# An antibody Fv against a putative toxin from Protochlamydia

The target was a putative addiction module toxin from Protochlamydia, possibly a single domain of it. The site spanned helices, strands and loops, with a cluster of arginines beside exposed leucines. All the structures and outcomes here were predicted by computer, and none was measured.

Target sequence: MKRYKLKFDCDLKKILSKIPKYDGVLLRKRMTLLEEDPRPNGALKLKGQDNSYRIRCGKYRIIYEIKDNELIVLIIDVDSRKDVYKGL

Starting Fv: VH: EVQLVQSGAEVKKPGESLKISCQAFGYSFTDYDMEWIRQMPGQGLEWIGLIDPDDSLTNYNENFKGQATLSADKSSSTAYLQWSSLKASDTAMYFCARTYNDMEGVNVLDYWGQGTMVTVSS VL: DVVMTQTPLSLPVTPGEPASISCTSGQSLLLSNGLIALHWYLQKPGQSPKLLIYKLSNRFSGVPDRFSGSGSGTDFTLKISRVEAEDVGVYFCSQSKTWPWTFGQGTKLEIK

Numbering runs sequentially along each chain, not by an antibody scheme. Binder residues are marked heavy or light.

At the start, heavy Asp33, Asp52 and Asp54 met the target's cluster of Arg54, Arg56 and Arg61. Heavy Leu50 and Leu57 rested against target Leu44, while heavy Met103 lay on a patch including target Leu26 and Tyr60. The light chain reached target Leu33, Glu36 and the loop around Asn41. Each step edited the best design so far, the incumbent, and was compared with it.

## Step 1: Light 99

Light W99S, in CDR-L3, ranked far higher and became the incumbent. The tryptophan had hydrogen-bonded to target Asn41 and lain against Asn41, Gly42 and Leu44, whereas serine only grazed Asn41. Elsewhere, heavy Asp55 replaced heavy Asp33 as a partner of target Arg54. Since giving up contacts helped, the large ring may have crowded this loop.

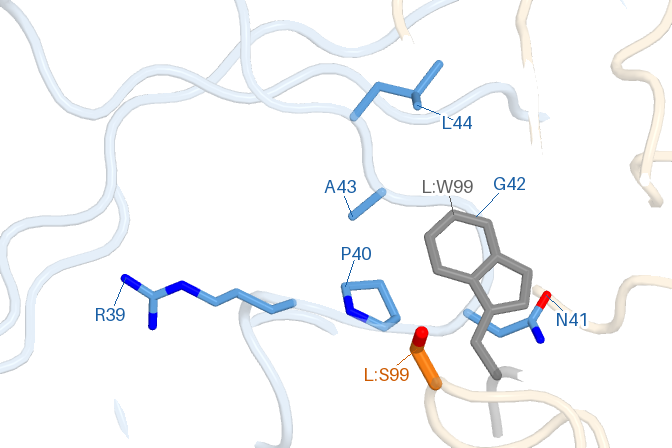
Light W99S beside target Asn41, Gly42 and Leu44, with the old side chain gray, the new one orange and the target blue. Only one of the repeated predictions is pictured each time, with dashes for its possible hydrogen bonds; the discussion ignores those that don't recur across predictions.

## Step 2: Heavy 57 and 108

Heavy L57Q with heavy V108T ranked about level, and neither was kept. In CDR-H2, Leu57 had covered target Leu44, Leu46 and Lys47. Glutamine retained Leu46 and hydrogen-bonded to the Lys47 backbone, perhaps a fair trade of nonpolar contact for polar. Heavy 108, in CDR-H3, had no lasting target contact as either residue.

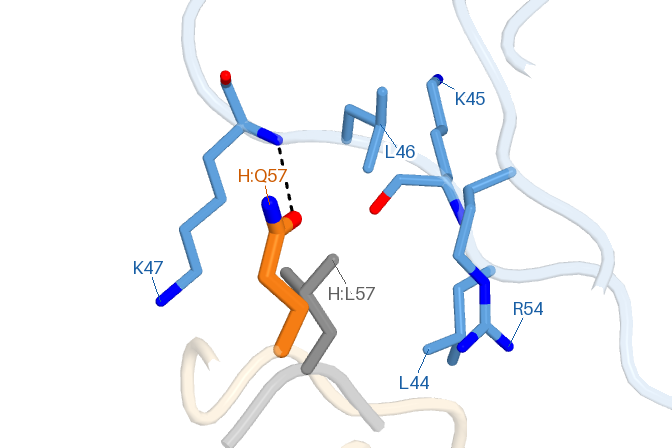
Heavy L57Q near target Leu44, Leu46 and Lys47.

## Step 3: Heavy 50 and 57

Pairing heavy L50Q with heavy L57Y gave a design that ranked far lower. Tyrosine covered the same target residues as Leu57, and Gln50 still met target Leu44 while adding Gly42. Burying a polar amide against a leucine could have been costly, but this step could not separate the edits.

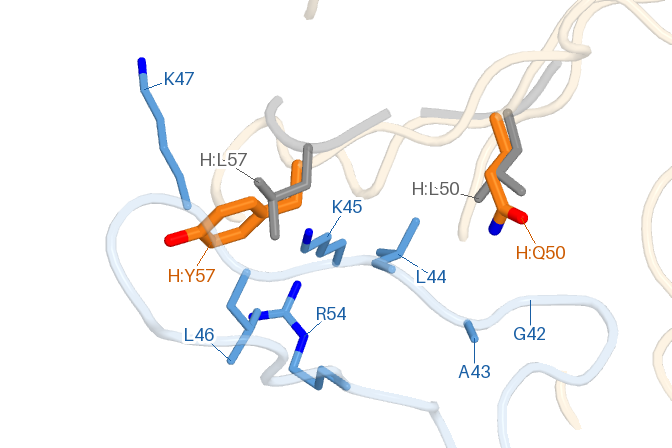
Heavy L50Q and L57Y near target Gly42, Leu44, Leu46 and Lys47.

## Step 4: Light 99

With light S99I, the design ranked far lower. Serine had just brushed target Asn41, and the isoleucine variant gave no reliable pose from which to read contacts. Taken with the tryptophan, this suggested that the position had little room for a bulky, nonpolar side chain.

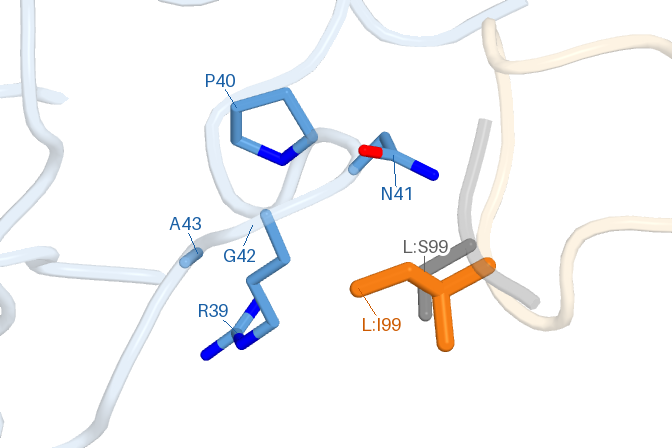
Light S99I, laid onto the earlier design's pose, near target Pro40, Asn41 and Gly42.

## Step 5: Light 96

Light S96L, also in CDR-L3, ranked far below the incumbent. Both side chains made only glancing contact with target Asn41, so the contacts did not explain the drop. Leucine may have disturbed the antibody's own loop packing.

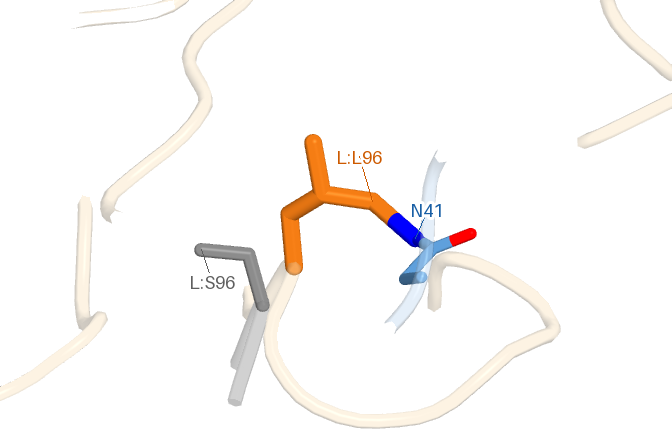
Light S96L beside target Asn41.

## Step 6: Heavy 32 and light 97

Heavy Y32E and light K97L together ranked lower. Heavy 32, in CDR-H1, merely skimmed target Arg56 before and after, so the new acid found no salt bridge. Light 97 stayed at the fringe of target Asp37 and Asn41, and as leucine also brushed Pro40. New hydrogen bonds elsewhere did not rescue the design. Losing an aromatic ring, or a positive charge near the target's acidic Glu36 and Asp37, might have mattered.

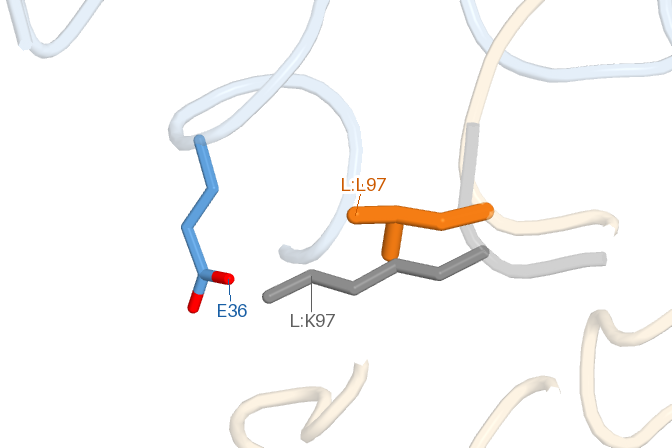
Light K97L near target Glu36.

## Step 7: Heavy 57 and light 98

The design carrying heavy L57F and light T98F ranked lower. Phe57 kept the leucine's partners and also reached target Arg54, while light 98 remained barely in touch with target Asp37 and Asn41. A phenyl ring seemed a poor match for those polar residues, though either edit could have been responsible.

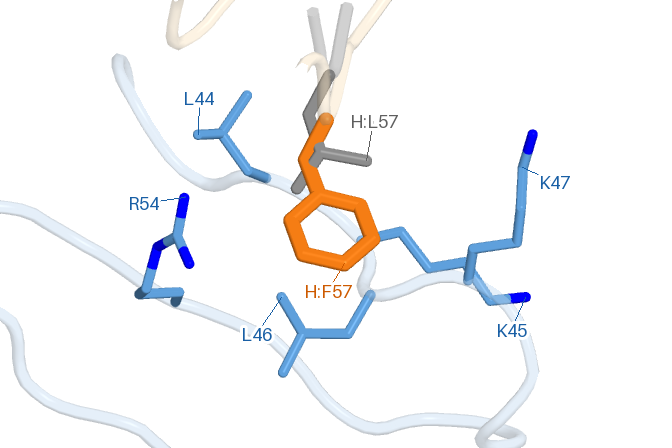
Heavy L57F near target Leu44, Leu46, Lys47 and Arg54.

## Step 8: Heavy 57 and 101

Heavy L57Q with heavy N101S ranked higher, and both passed into the new incumbent. Gln57 lay against target Leu46 and Lys47 but left Leu44. In CDR-H3, Ser101 preserved the asparagine's contact with target Arg56 and its backbone bond to Gly58, and its backbone now bonded to Tyr85 too.

Heavy Ser28 and Asp31 also engaged target Asp83 and Arg81, respectively, while heavy Asp55 lost Arg54 and heavy Met103 lost Leu27. The smaller serine may have let the target's C-terminal loop settle closer. L57Q had brought no gain in step 2, which pointed toward N101S without isolating it.

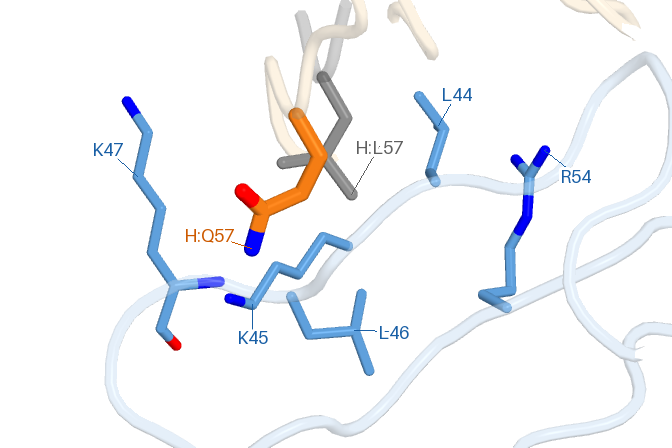
Heavy L57Q beside target Leu44, Leu46 and Lys47.

## Step 9: Light 33 and 35

Light N33K and light L35N, both in CDR-L1, ranked lower as a pair. Asn33 had rested on target Leu33, a contact lysine did not hold, and light 35 had no persistent target contact either way. Farther off, hydrogen bonds from heavy Ser28 to target Asp83 and from heavy Thr30 to target Arg56 disappeared.

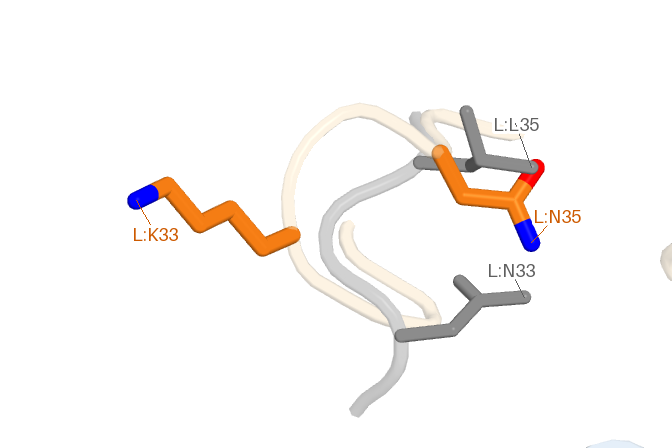
Light N33K and L35N, with the old binder laid onto the new pose and no target residue close enough to draw.

## Step 10: Light 33

Light N33K alone left the ranking essentially unchanged and was not kept. The contact with target Leu33 and the heavy Thr30 bond were again lost, so both looked dispensable. That implicated L35N in the previous drop, alone or together with the lysine, perhaps because light Leu35 supported its loop.

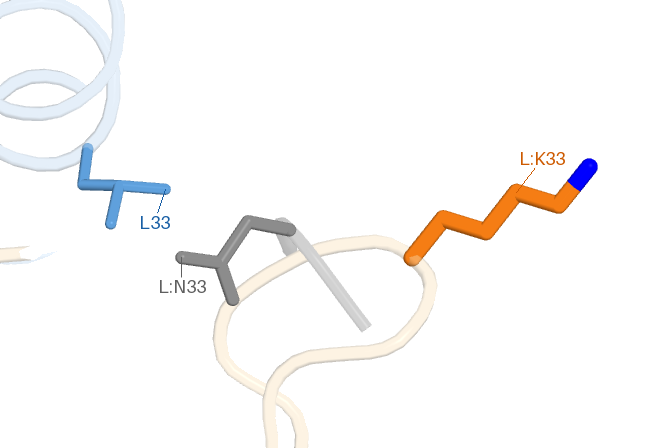
Light N33K near target Leu33.

## Step 11: Heavy 108

Heavy V108T ranked alongside the incumbent, which stayed. By now the valine lay against target Leu88, and the similarly shaped but more polar threonine let go of it. The contacts of heavy Ser28 and Asp31 with target Asp83 and Arg81 also went. These therefore seemed unlikely to explain the gain in step 8 by themselves.

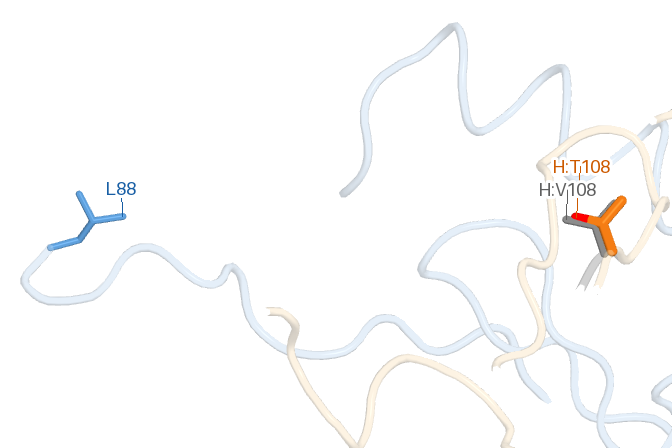
Heavy V108T near target Leu88.

## Step 12: Light 33 and 56

Combining light N33K with light L56G made no real difference in rank, and neither was carried forward. Lysine once more gave up target Leu33. Light 56, in CDR-L2, had no regular contact with the target as leucine or glycine, consistent with a side chain that contributed little.

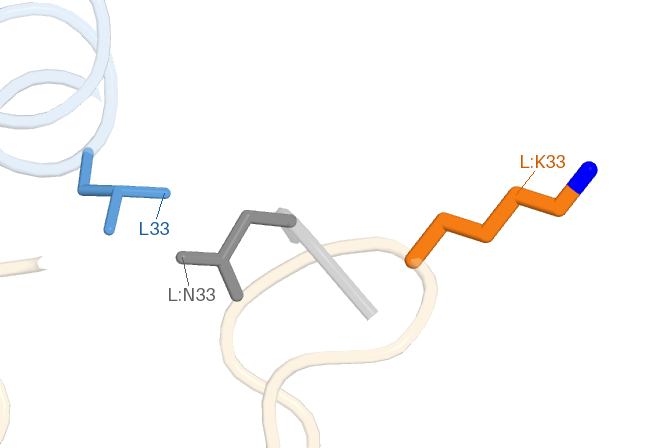
Light N33K near target Leu33.

## Step 13: Heavy 33 and 50

Heavy D33Y plus heavy L50P ranked far lower. Asp33, in CDR-H1, had formed salt bridges with target Arg54 and Arg56. Tyrosine lay against Gly42, Leu44 and Arg56 and bonded to the Gly42 backbone, but offered no charge. Pro50 scarcely reached Leu44 and may also have distorted its own strand. Either loss was a plausible cause, and contacts gained elsewhere did not compensate.

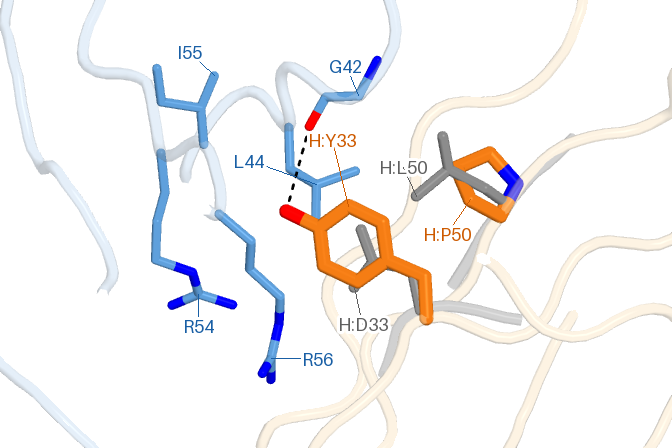
Heavy D33Y and L50P near target Gly42, Leu44, Arg54 and Arg56.

## Step 14: Heavy 52

Heavy D52E, a conservative edit in CDR-H2, ranked far lower. Glutamate kept the salt bridges to target Arg54 and Arg56, added Arg61, and pressed against Leu44 and Arg56. Meanwhile, heavy Asp33 ceded Arg54 to heavy Asp55, and heavy Gln57 lost target Lys47. The charge was unchanged, so the extra methylene probably fitted poorly in a tight network, despite the added contacts.

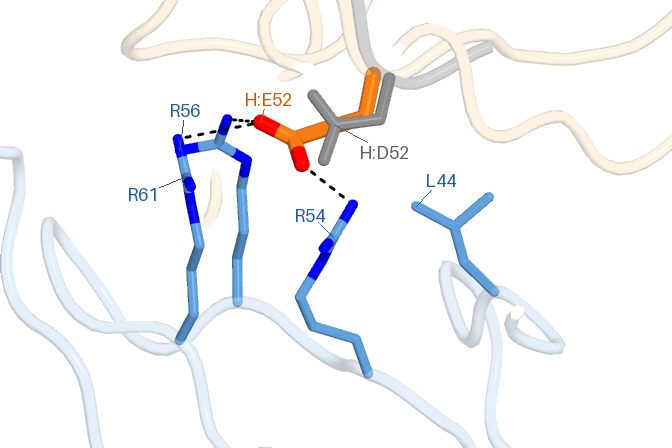
Heavy D52E among target Leu44, Arg54, Arg56 and Arg61.

## Step 15: Heavy 57 and light 100

Heavy Q57Y with light P100N ranked higher and took over as the incumbent. Tyrosine kept target Leu46 and Lys47, recovered Leu44 and hydrogen-bonded to the Lys47 backbone, combining nonpolar cover with a polar contact. In CDR-L3, Asn100 grazed target Asn41, where proline had made no lasting contact. Light Ser32 gained a backbone bond to target Glu36, and Arg54 again passed from heavy Asp33 to heavy Asp55.

The credit could not be divided between the edits. Still, tyrosine was acceptable here, which made L50Q the likelier liability in step 3.

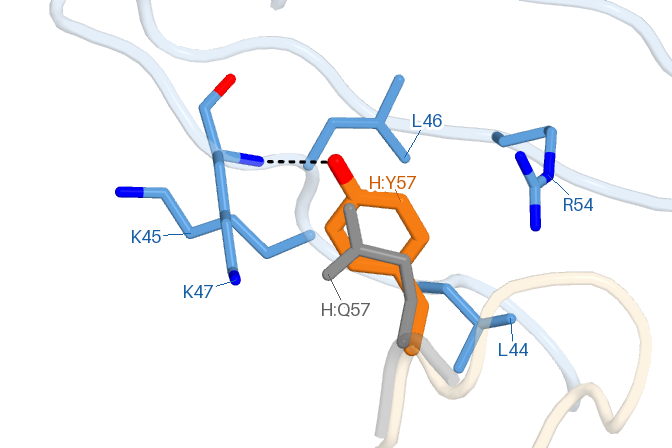
Heavy Q57Y beside target Leu44, Leu46 and Lys47.

## The resulting design

The best design came from step 15 and carried heavy L57Y and N101S with light W99S and P100N. It ranked far higher than the start, and its interface was predicted with confidence.

Final Fv: VH: EVQLVQSGAEVKKPGESLKISCQAFGYSFTDYDMEWIRQMPGQGLEWIGLIDPDDSYTNYNENFKGQATLSADKSSSTAYLQWSSLKASDTAMYFCARTYSDMEGVNVLDYWGQGTMVTVSS VL: DVVMTQTPLSLPVTPGEPASISCTSGQSLLLSNGLIALHWYLQKPGQSPKLLIYKLSNRFSGVPDRFSGSGSGTDFTLKISRVEAEDVGVYFCSQSKTSNWTFGQGTKLEIK

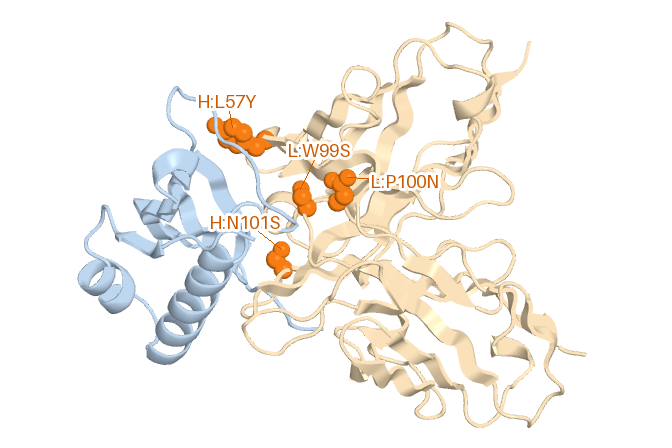
The whole final complex, with the target pale blue, the binder pale orange and side chains that differ from the start as orange spheres.

## What the target wanted

The predictions favored short acidic side chains facing target Arg54, Arg56 and Arg61, supplied by heavy Asp33, Asp52, Asp54 and Asp55. Beside them, they favored nonpolar cover for target Leu44 from heavy Leu50, with heavy Tyr57 extending over Leu46 and Lys47. In CDR-H3, the preferred design used a small heavy Ser101, whose backbone bonded to target Gly58 and Tyr85. Heavy Met103 covered the patch at target Leu26 and Tyr60, and heavy Tyr100 lay against Tyr85 and Leu88, though neither was varied.

Around target Asn41, the predictions favored small, polar residues, most clearly serine at light 96 and 99. They argued against bulk at those positions and against lengthening heavy Asp52. Less directly, since those edits came in pairs, they discouraged replacing heavy Asp33, heavy Leu50 or light Leu35. Added contacts alone were a poor guide, and the largest predicted gain came from making a side chain smaller.